# Fitting a minibinder to a four-helix bundle

This site mixes oily side chains with charged ones, so a binder must cover nonpolar surface without stranding charges away from water or a partner. The target is a four-helix bundle protein from Bacillota, and the binder has 94 residues.

Target sequence: MNKNQSINIKDFRNLKVWQKAIELSDSIYEISNDFPKFEQYAIKSQIIRSCTSISANIAEGNSQFSLKRELNHINIAIGSVMETRNWLIIASRRKYITQEQFNEIDAKIEEIAKMLYGYRKKLLIYLENESEDE

Starting binder: MSKKEDVDEIFDDGYEDYSLEENIEQYGYTKEDLKILFSFLKRLKKQLKNGGNLSKKEKKEIKKDIKDVKLNIEFNKFDLKYRKKKIKKLKKEQ

Co-folded model of the target and the binder:
Amino acid sequence: MNKNQSINIKDFRNLKVWQKAIELSDSIYEISNDFPKFEQYAIKSQIIRSCTSISANIAEGNSQFSLKRELNHINIAIGSVMETRNWLIIASRRKYITQEQFNEIDAKIEEIAKMLYGYRKKLLIYLENESEDE
Amino acid sequence: MSKKEDVDEIFDDGYEDYSLEENIEQYGYTKEDLKILFSFLKRLKKQLKNGGNLSKKEKKEIKKDIKDVKLNIEFNKFDLKYRKKKIKKLKKEQ
């Protein structure tokens, strides 16, 4: 690597959905500290993996110059959002978090999901028109 | 119906409840993205033009990348137009 050959890539840090995904990850890390120790390699590791996958896939997709590849990463990010919601629901049912904590974090999840669905919808419009077939 | 009409409808769907300042910020980011994409497109075209040593497979890959980048440019041009319209609307409402 040399410093005069920087890759001319879009900066994913400018995306609000990425910023929101990072904030969600911060919240997940915070509440997961209160999970029972026996969950360290179970629910705790799973929810951290899925929530950090959201921002990672948004970032990776944003770096793509191909809209088809970008769409693939956005679809993975959406799946990770839903997996994170699944683990959060399980944590709530086991009483590892309060109802207030659940409500706050679930609202962040919902906001990110809506943003990613809109993002995907925009991508699909251009990809479908490009292919001219089904 | 049309590509432009569909994009405008989606942008007005309320998924992005952005303020005037946030729309101005996003407009600037989209302009930066377009500069990056145009710069990349220019490099790809130069590679193809100067590529006497390129195999047929390598030339085909560069042509595919050019097509992909052009589509990404169109995607961002429409987003830029949407942001410009949204900024004008919000300034009027201010």
């Amino acid at each position: 690597m040399n410093k005069n050959q920087s890759i001319n890539i879009k900066d994913f840090r400018n995306l609000k959905v990425w910023q929101k995904a990072i904030e969600l990850s911060d919240s997940i890390y915070e509440i997961s500290n209160d999970f029972p120790k026996f969950e360290q390699y179970a629910i705790k590791s799973q929810i951290i993996r899925s929530c950090t996958s959201i921002s990672a896939n948004i970032a990776e997709g944003n770096s793509q110059f191909s809209l088809k590849r970008e769409l693939n990463h956005i679809n993975i990010a959406i799946g990770s959002v839903m997996e994170t919601r699944n683990w959060l629901i399980i944590a709530s049912r086991r009483k590892y978090i309060t109802q207030e904590q659940f409500n706050e974090i679930d609202a962040k999840i919902e906001e990110i999901a809506k943003m990613l669905y809109g993002y995907r919808k925009k991508l699909l419009i251009y990809l479908e028109n490009e292919s001219e077939d089904e | 119906m049309s590509k432009k009409e569909d994009v405008d409808e989606i942008f007005d769907d309320g998924y992005e409840d952005y303020s005037l300042e946030e729309n101005i910020e996003q407009y600037g980011y989209t302009k930066e993205d377009l500069k990056i994409l145009f710069s990349f497109l220019k490099r790809l075209k130069k590679q193809l033009k100067n590529g006497g040593n390129l195999s047929k497979k390598e030339k085909k890959e560069i042509k595919k990348d050019i097509k992909d980048v052009k589509l990404n440019i169109e995607f961002n041009k429409f987003d830029l137009k949407y942001r410009k319209k949204k900024i004008k609307k919000l300034k009027k409402e201010q």

All structures and effects on binding here are computed predictions, not measurements. Each step is compared with the working design, the best so far, and only substitutions bringing a predicted gain carry forward. Residues belong to the binder unless marked as the target's.

## The opening loops and the helices beyond

Step 1. What does D6L do in the binder's opening loop?

Prediction: Essentially no change. Aspartate has no lasting partner, while leucine reaches target I125, a nonpolar contact that apparently adds little.

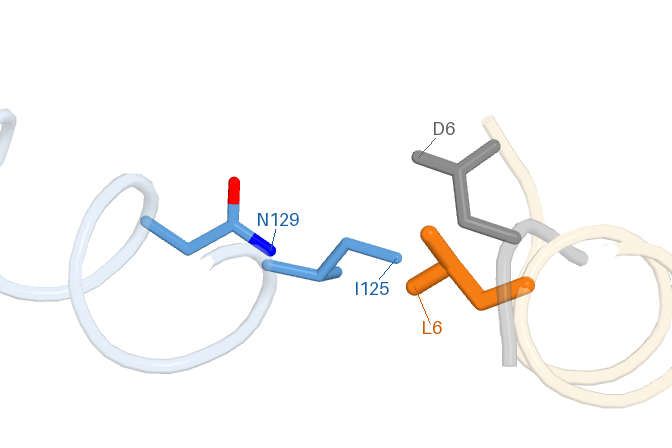
D6L beside target I125 and N129, with the old side chain gray, the new one orange and target residues blue. Only one of the repeated predictions is pictured each time, with dashes for its possible hydrogen bonds; the text counts only contacts that most of the models share.

Step 2. What follows from Y18K in a loop and E32D in helix 2?

Prediction: A loss. Y18 rests against target K16, whereas lysine lets go, perhaps through charge repulsion. Position 32 has no stable contact either way. The binder also shifts, forming a salt bridge from D79 to target K122 and breaking one from K67 to target E130. Neither substitution can be blamed alone.

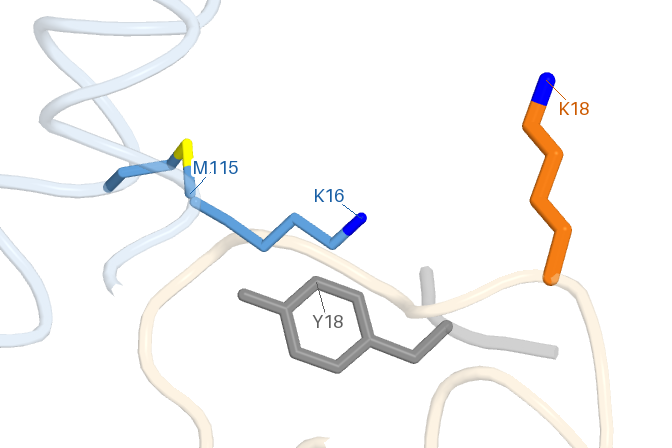
Y18K with target K16 and M115.

Step 3. How do L71M and D79Q fare in helix 3?

Prediction: A gain, and both join the working design. Methionine meets target L67, Y126 and E130, just as leucine does, and position 79 stays disengaged. The flexible methionine may fit more comfortably, but the contacts neither explain the gain nor assign credit.

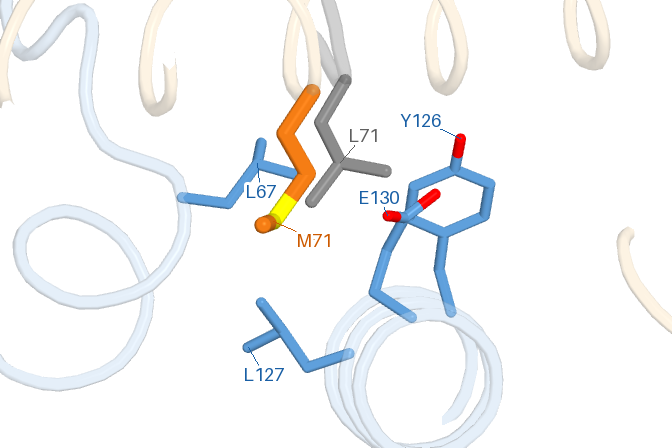
L71M among target L67, Y126, L127 and E130.

Step 4. What happens when D13E lengthens a loop side chain?

Prediction: The loss is large. D13 lies against target G118 and forms a salt bridge with target K122. With glutamate, the binder cannot be placed reliably. Since the charge is unchanged, the likely problem is extra length in a close fit.

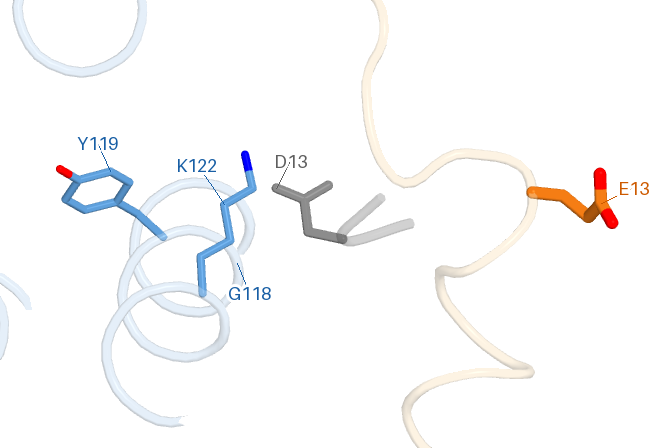
D13E overlaid on the earlier pose, with target G118, Y119 and K122.

## Helices 2 and 3

Step 5. What is the effect of F40K in helix 2?

Prediction: A large loss. F40 sits against target F65, and the lysine variant has no dependable bound arrangement. A charged chain is probably a poor substitute for a ring covering another ring.

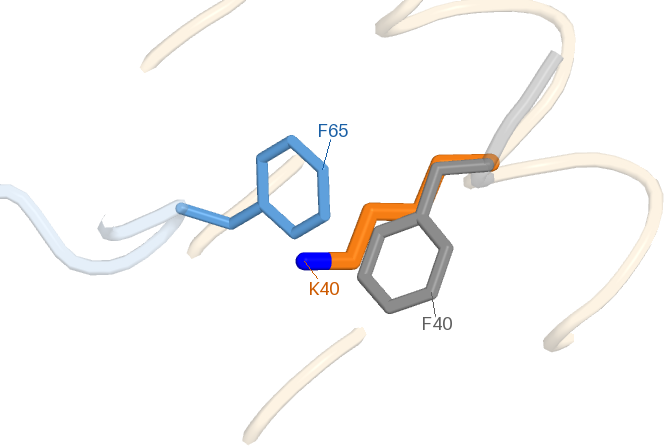
F40K overlaid on the earlier pose, beside target F65.

Step 6. What comes of removing a helix 2 side chain with I36G?

Prediction: This brings a gain and is kept. Isoleucine contacts target N8, I9 and K10, while glycine only grazes target I9. Elsewhere, D33 gains a hydrogen bond to the backbone of target D11, E25 a salt bridge to target K16, and Y15 a contact with target Y117, although L37 leaves target F65. Less bulk may let the helix settle better against the target's loop.

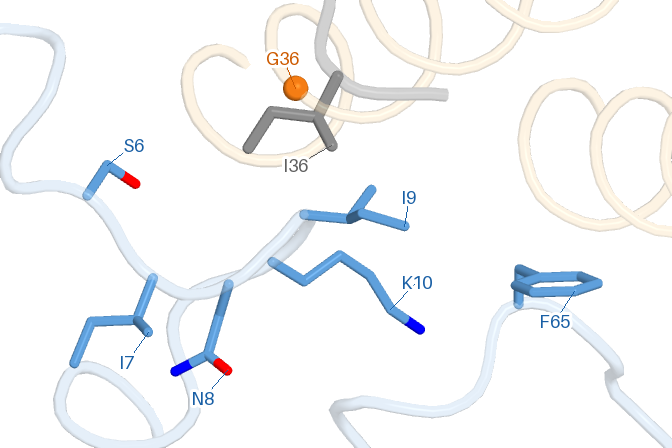
I36G with target S6, I7, N8, I9, K10 and F65.

Step 7. How does helix 3 take the charge reversal E74K?

Prediction: A loss results. Both side chains merely brush target Y126, so the contacts offer no explanation. Added positive charge may be unwelcome near this lysine-rich site.

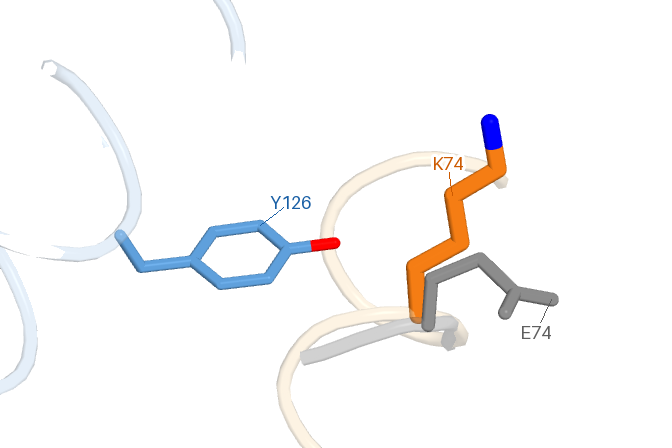
E74K beside target Y126.

Step 8. What about R43K in helix 2?

Prediction: The design holds level. The positive charge remains, and neither residue engages the target consistently in this comparison.

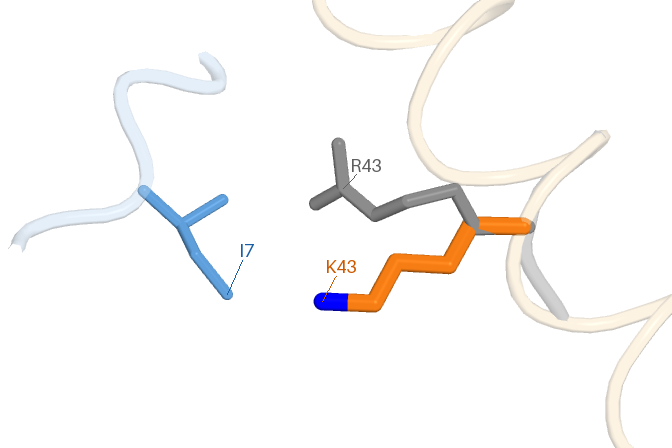
R43K near target I7.

Step 9. Where does D33E, also in helix 2, lead?

Prediction: To a loss. Glutamate stays against target K10 and adds a salt bridge to it, but gives up the hydrogen bond to the backbone of target D11. L37 also parts from target K10, and N72 loses its hydrogen bond to the backbone of target Q64. The shorter acid's geometry seems more valuable than the new charge pair.

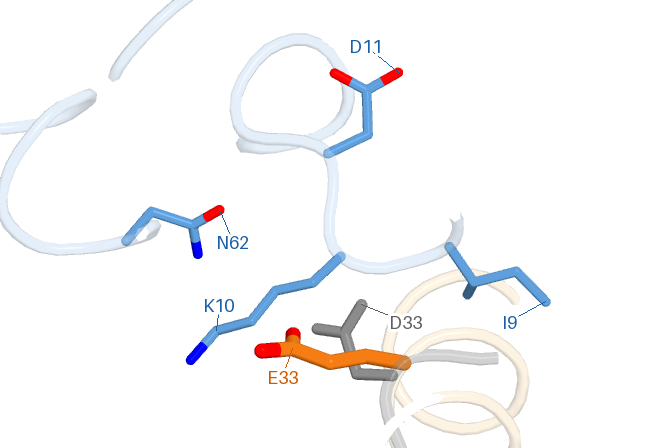
D33E with target I9, K10, D11 and N62.

Step 10. What does D65M do in helix 3?

Prediction: It causes a large loss. Binder D65 lies against target F65, but with methionine no trustworthy complex emerges. A nonpolar chain might seem suited to that ring, and the contacts leave the result unexplained. Aspartate's small size or its charge may matter.

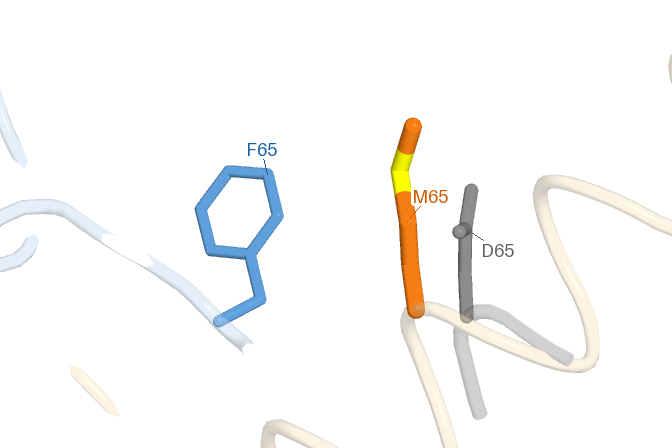
Binder D65M beside target F65.

## The loop after helix 1 and the face of helix 3

Step 11. What if E16D in the loop accompanies K67R in helix 3?

Prediction: Together they give a loss. E16's faint contact with target K122 disappears, and position 67 has no regular partner before or after. N72 gains a hydrogen bond to target K10, but D13 leaves target G118 and Y15 leaves target Y117. The loop may be loosening, though neither substitution is tested alone.

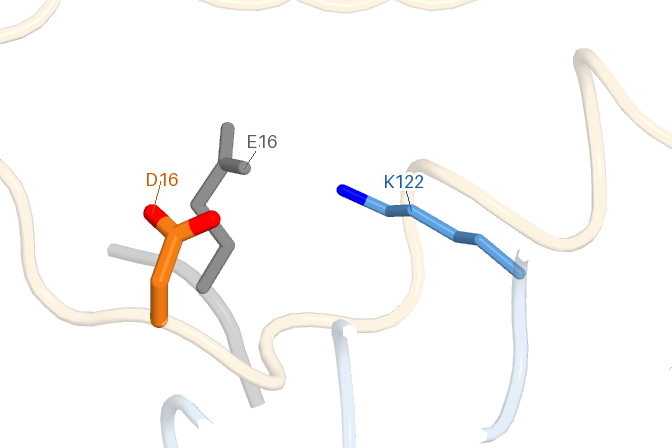
E16D near target K122.

Step 12. How does the loop substitution D12Q fare with M71K in helix 3?

Prediction: The pair produces a loss. Position 12 gives up a glancing contact with target K121, and D13 separates from target G118. Position 71 trades contact with target L67 for a salt bridge to target E130. That may be a poor exchange, although D12Q could also contribute.

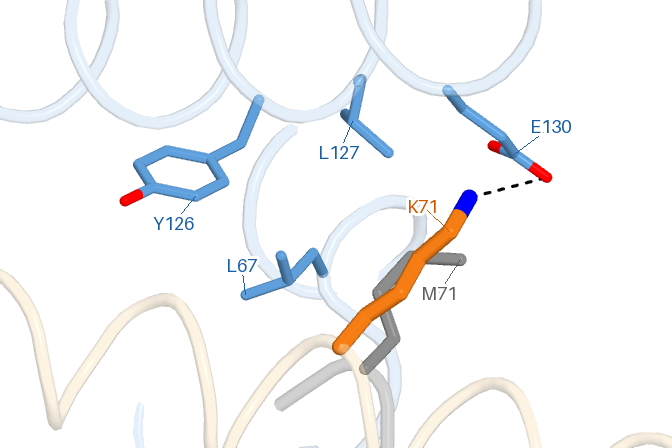
M71K among target L67, Y126, L127 and E130.

Step 13. What follows from V69E in helix 3?

Prediction: A large loss. Valine nestles against target F65, while glutamate leaves the binder's placement uncertain. Burying a carboxylate here would probably strip away its water with little compensation.

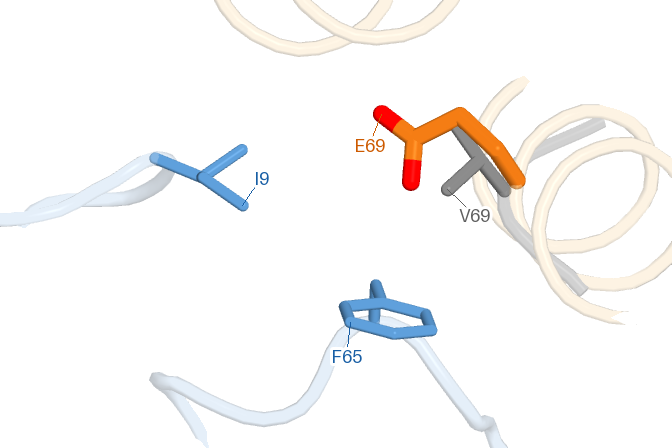
V69E overlaid on the earlier pose, with target I9 and F65.

Step 14. What does F78M do further along helix 3?

Prediction: It yields a gain and enters the working design. Both residues lean on target Y126, and I10 picks up contact with target K122. Methionine's flexibility may let neighbouring surfaces fit more closely.

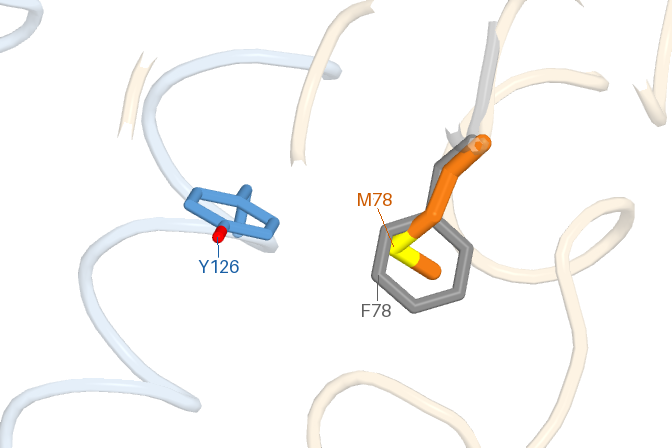
F78M beside target Y126.

## The N-terminus and helix 2

Step 15. What is the effect of S2D near the start of the chain?

Prediction: No appreciable difference. Serine's hydrogen bond to target D133 gives way to a marginal contact, suggesting that this bond contributes little.

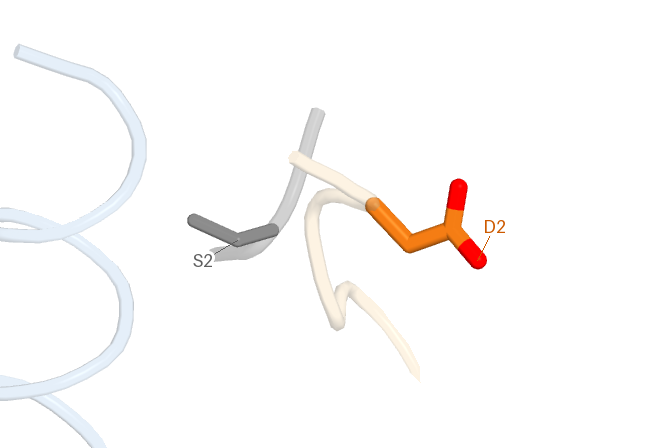
S2D, with the old binder overlaid on the new pose and no target residue near enough to draw.

Step 16. What comes of M1K at the terminus with Q47F in helix 2?

Prediction: The result is neutral. Binder position 1 stays uninvolved, while phenylalanine, unlike glutamine, reaches the target's M1. A chain end may be too mobile to offer much support.

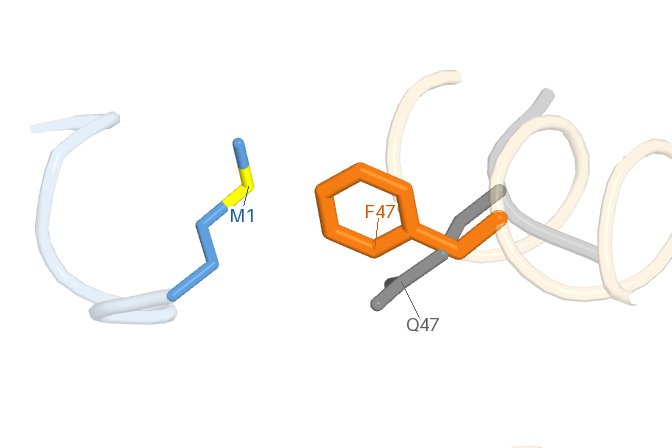
Q47F beside target M1.

Step 17. How does helix 2 take Y29N?

Prediction: Little changes. Asparagine keeps tyrosine's contact with target N14, so the ring appears dispensable.

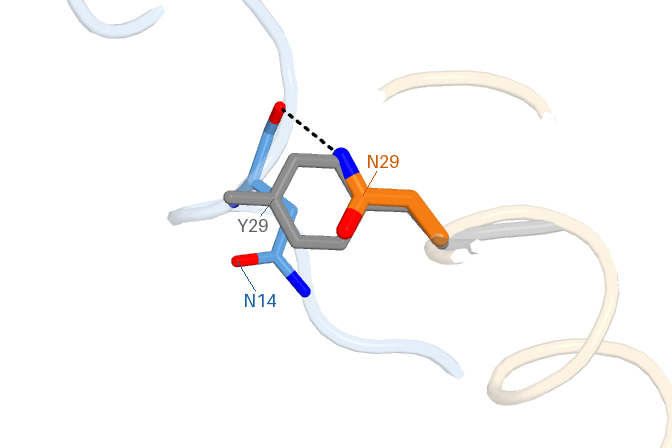
Y29N beside target N14.

## Helix 3 around target L67

Step 18. What happens with N72S?

Prediction: Neither gain nor loss. Serine still meets target L67 but gives up asparagine's contact with target F65, including a hydrogen bond to its backbone. That bond may barely repay the cost of displacing water.

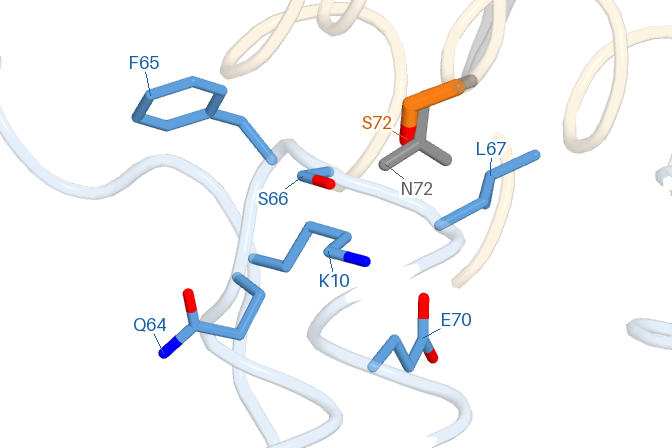
N72S with target K10, Q64, F65, S66, L67 and E70.

Step 19. What happens with F75S, one turn along?

Prediction: A large loss follows. Phenylalanine spans target L67, K122, L123 and Y126, of which serine reaches only Y126. I10 also loses that tyrosine. New contact between Y15 and target M115, and a hydrogen bond from Q26 to the backbone of target N14, apparently cannot replace the ring's nonpolar coverage.

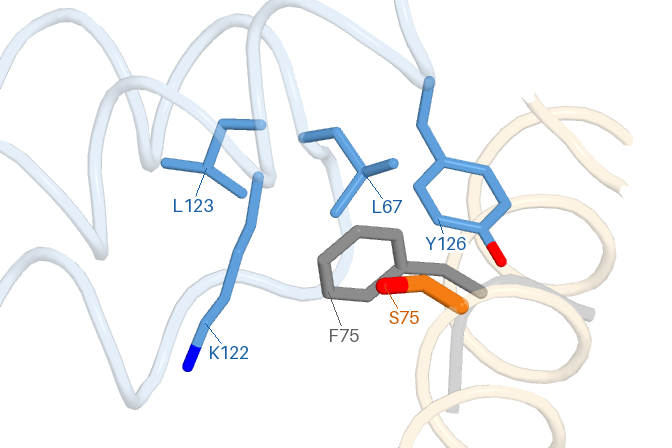
F75S among target L67, K122, L123 and Y126.

## The whole interface

The best design comes from step 14 and carries I36G, L71M, F78M and D79Q. Its interface is confidently modelled, with a large predicted gain over the start.

Final binder: MSKKEDVDEIFDDGYEDYSLEENIEQYGYTKEDLKGLFSFLKRLKKQLKNGGNLSKKEKKEIKKDIKDVKMNIEFNKMQLKYRKKKIKKLKKEQ

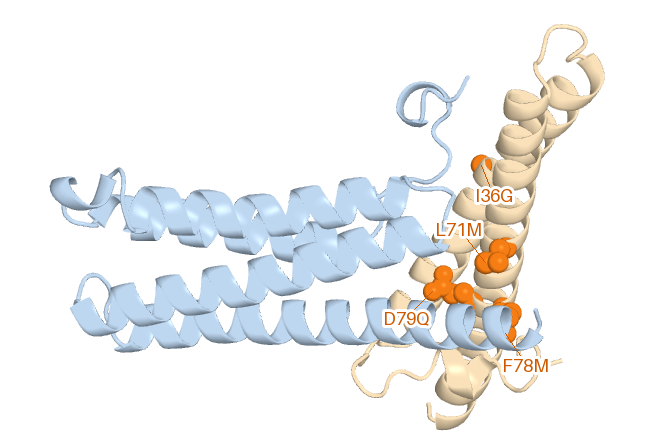
The final complex, with the target pale blue, the binder pale orange and side chains that differ from the start as orange spheres.

The predictions favor nonpolar cover in two areas: F40 and V69 against target F65, and a large ring at position 75 among target L67, K122, L123 and Y126. Methionine suits nearby position 78 and possibly 71, where its gain comes together with D79Q. At position 36, glycine is preferred to bulky isoleucine.

They also favor short acids: D13 by target G118 and K122, D33 at the backbone of target D11, and D65 beside target F65. Keeping E16 and Y18 is prudent, although that evidence comes from paired substitutions. Positions 2, 6, 29, 43 and 72 tolerate the alternatives tried.

For predicted binding, avoid charges at positions 40 and 69, lysine at 74 and possibly 71, a small polar residue at 75, and longer replacements for D13, D33 and D65. A new salt bridge is no assurance of a gain when it displaces a backbone hydrogen bond or a nonpolar contact.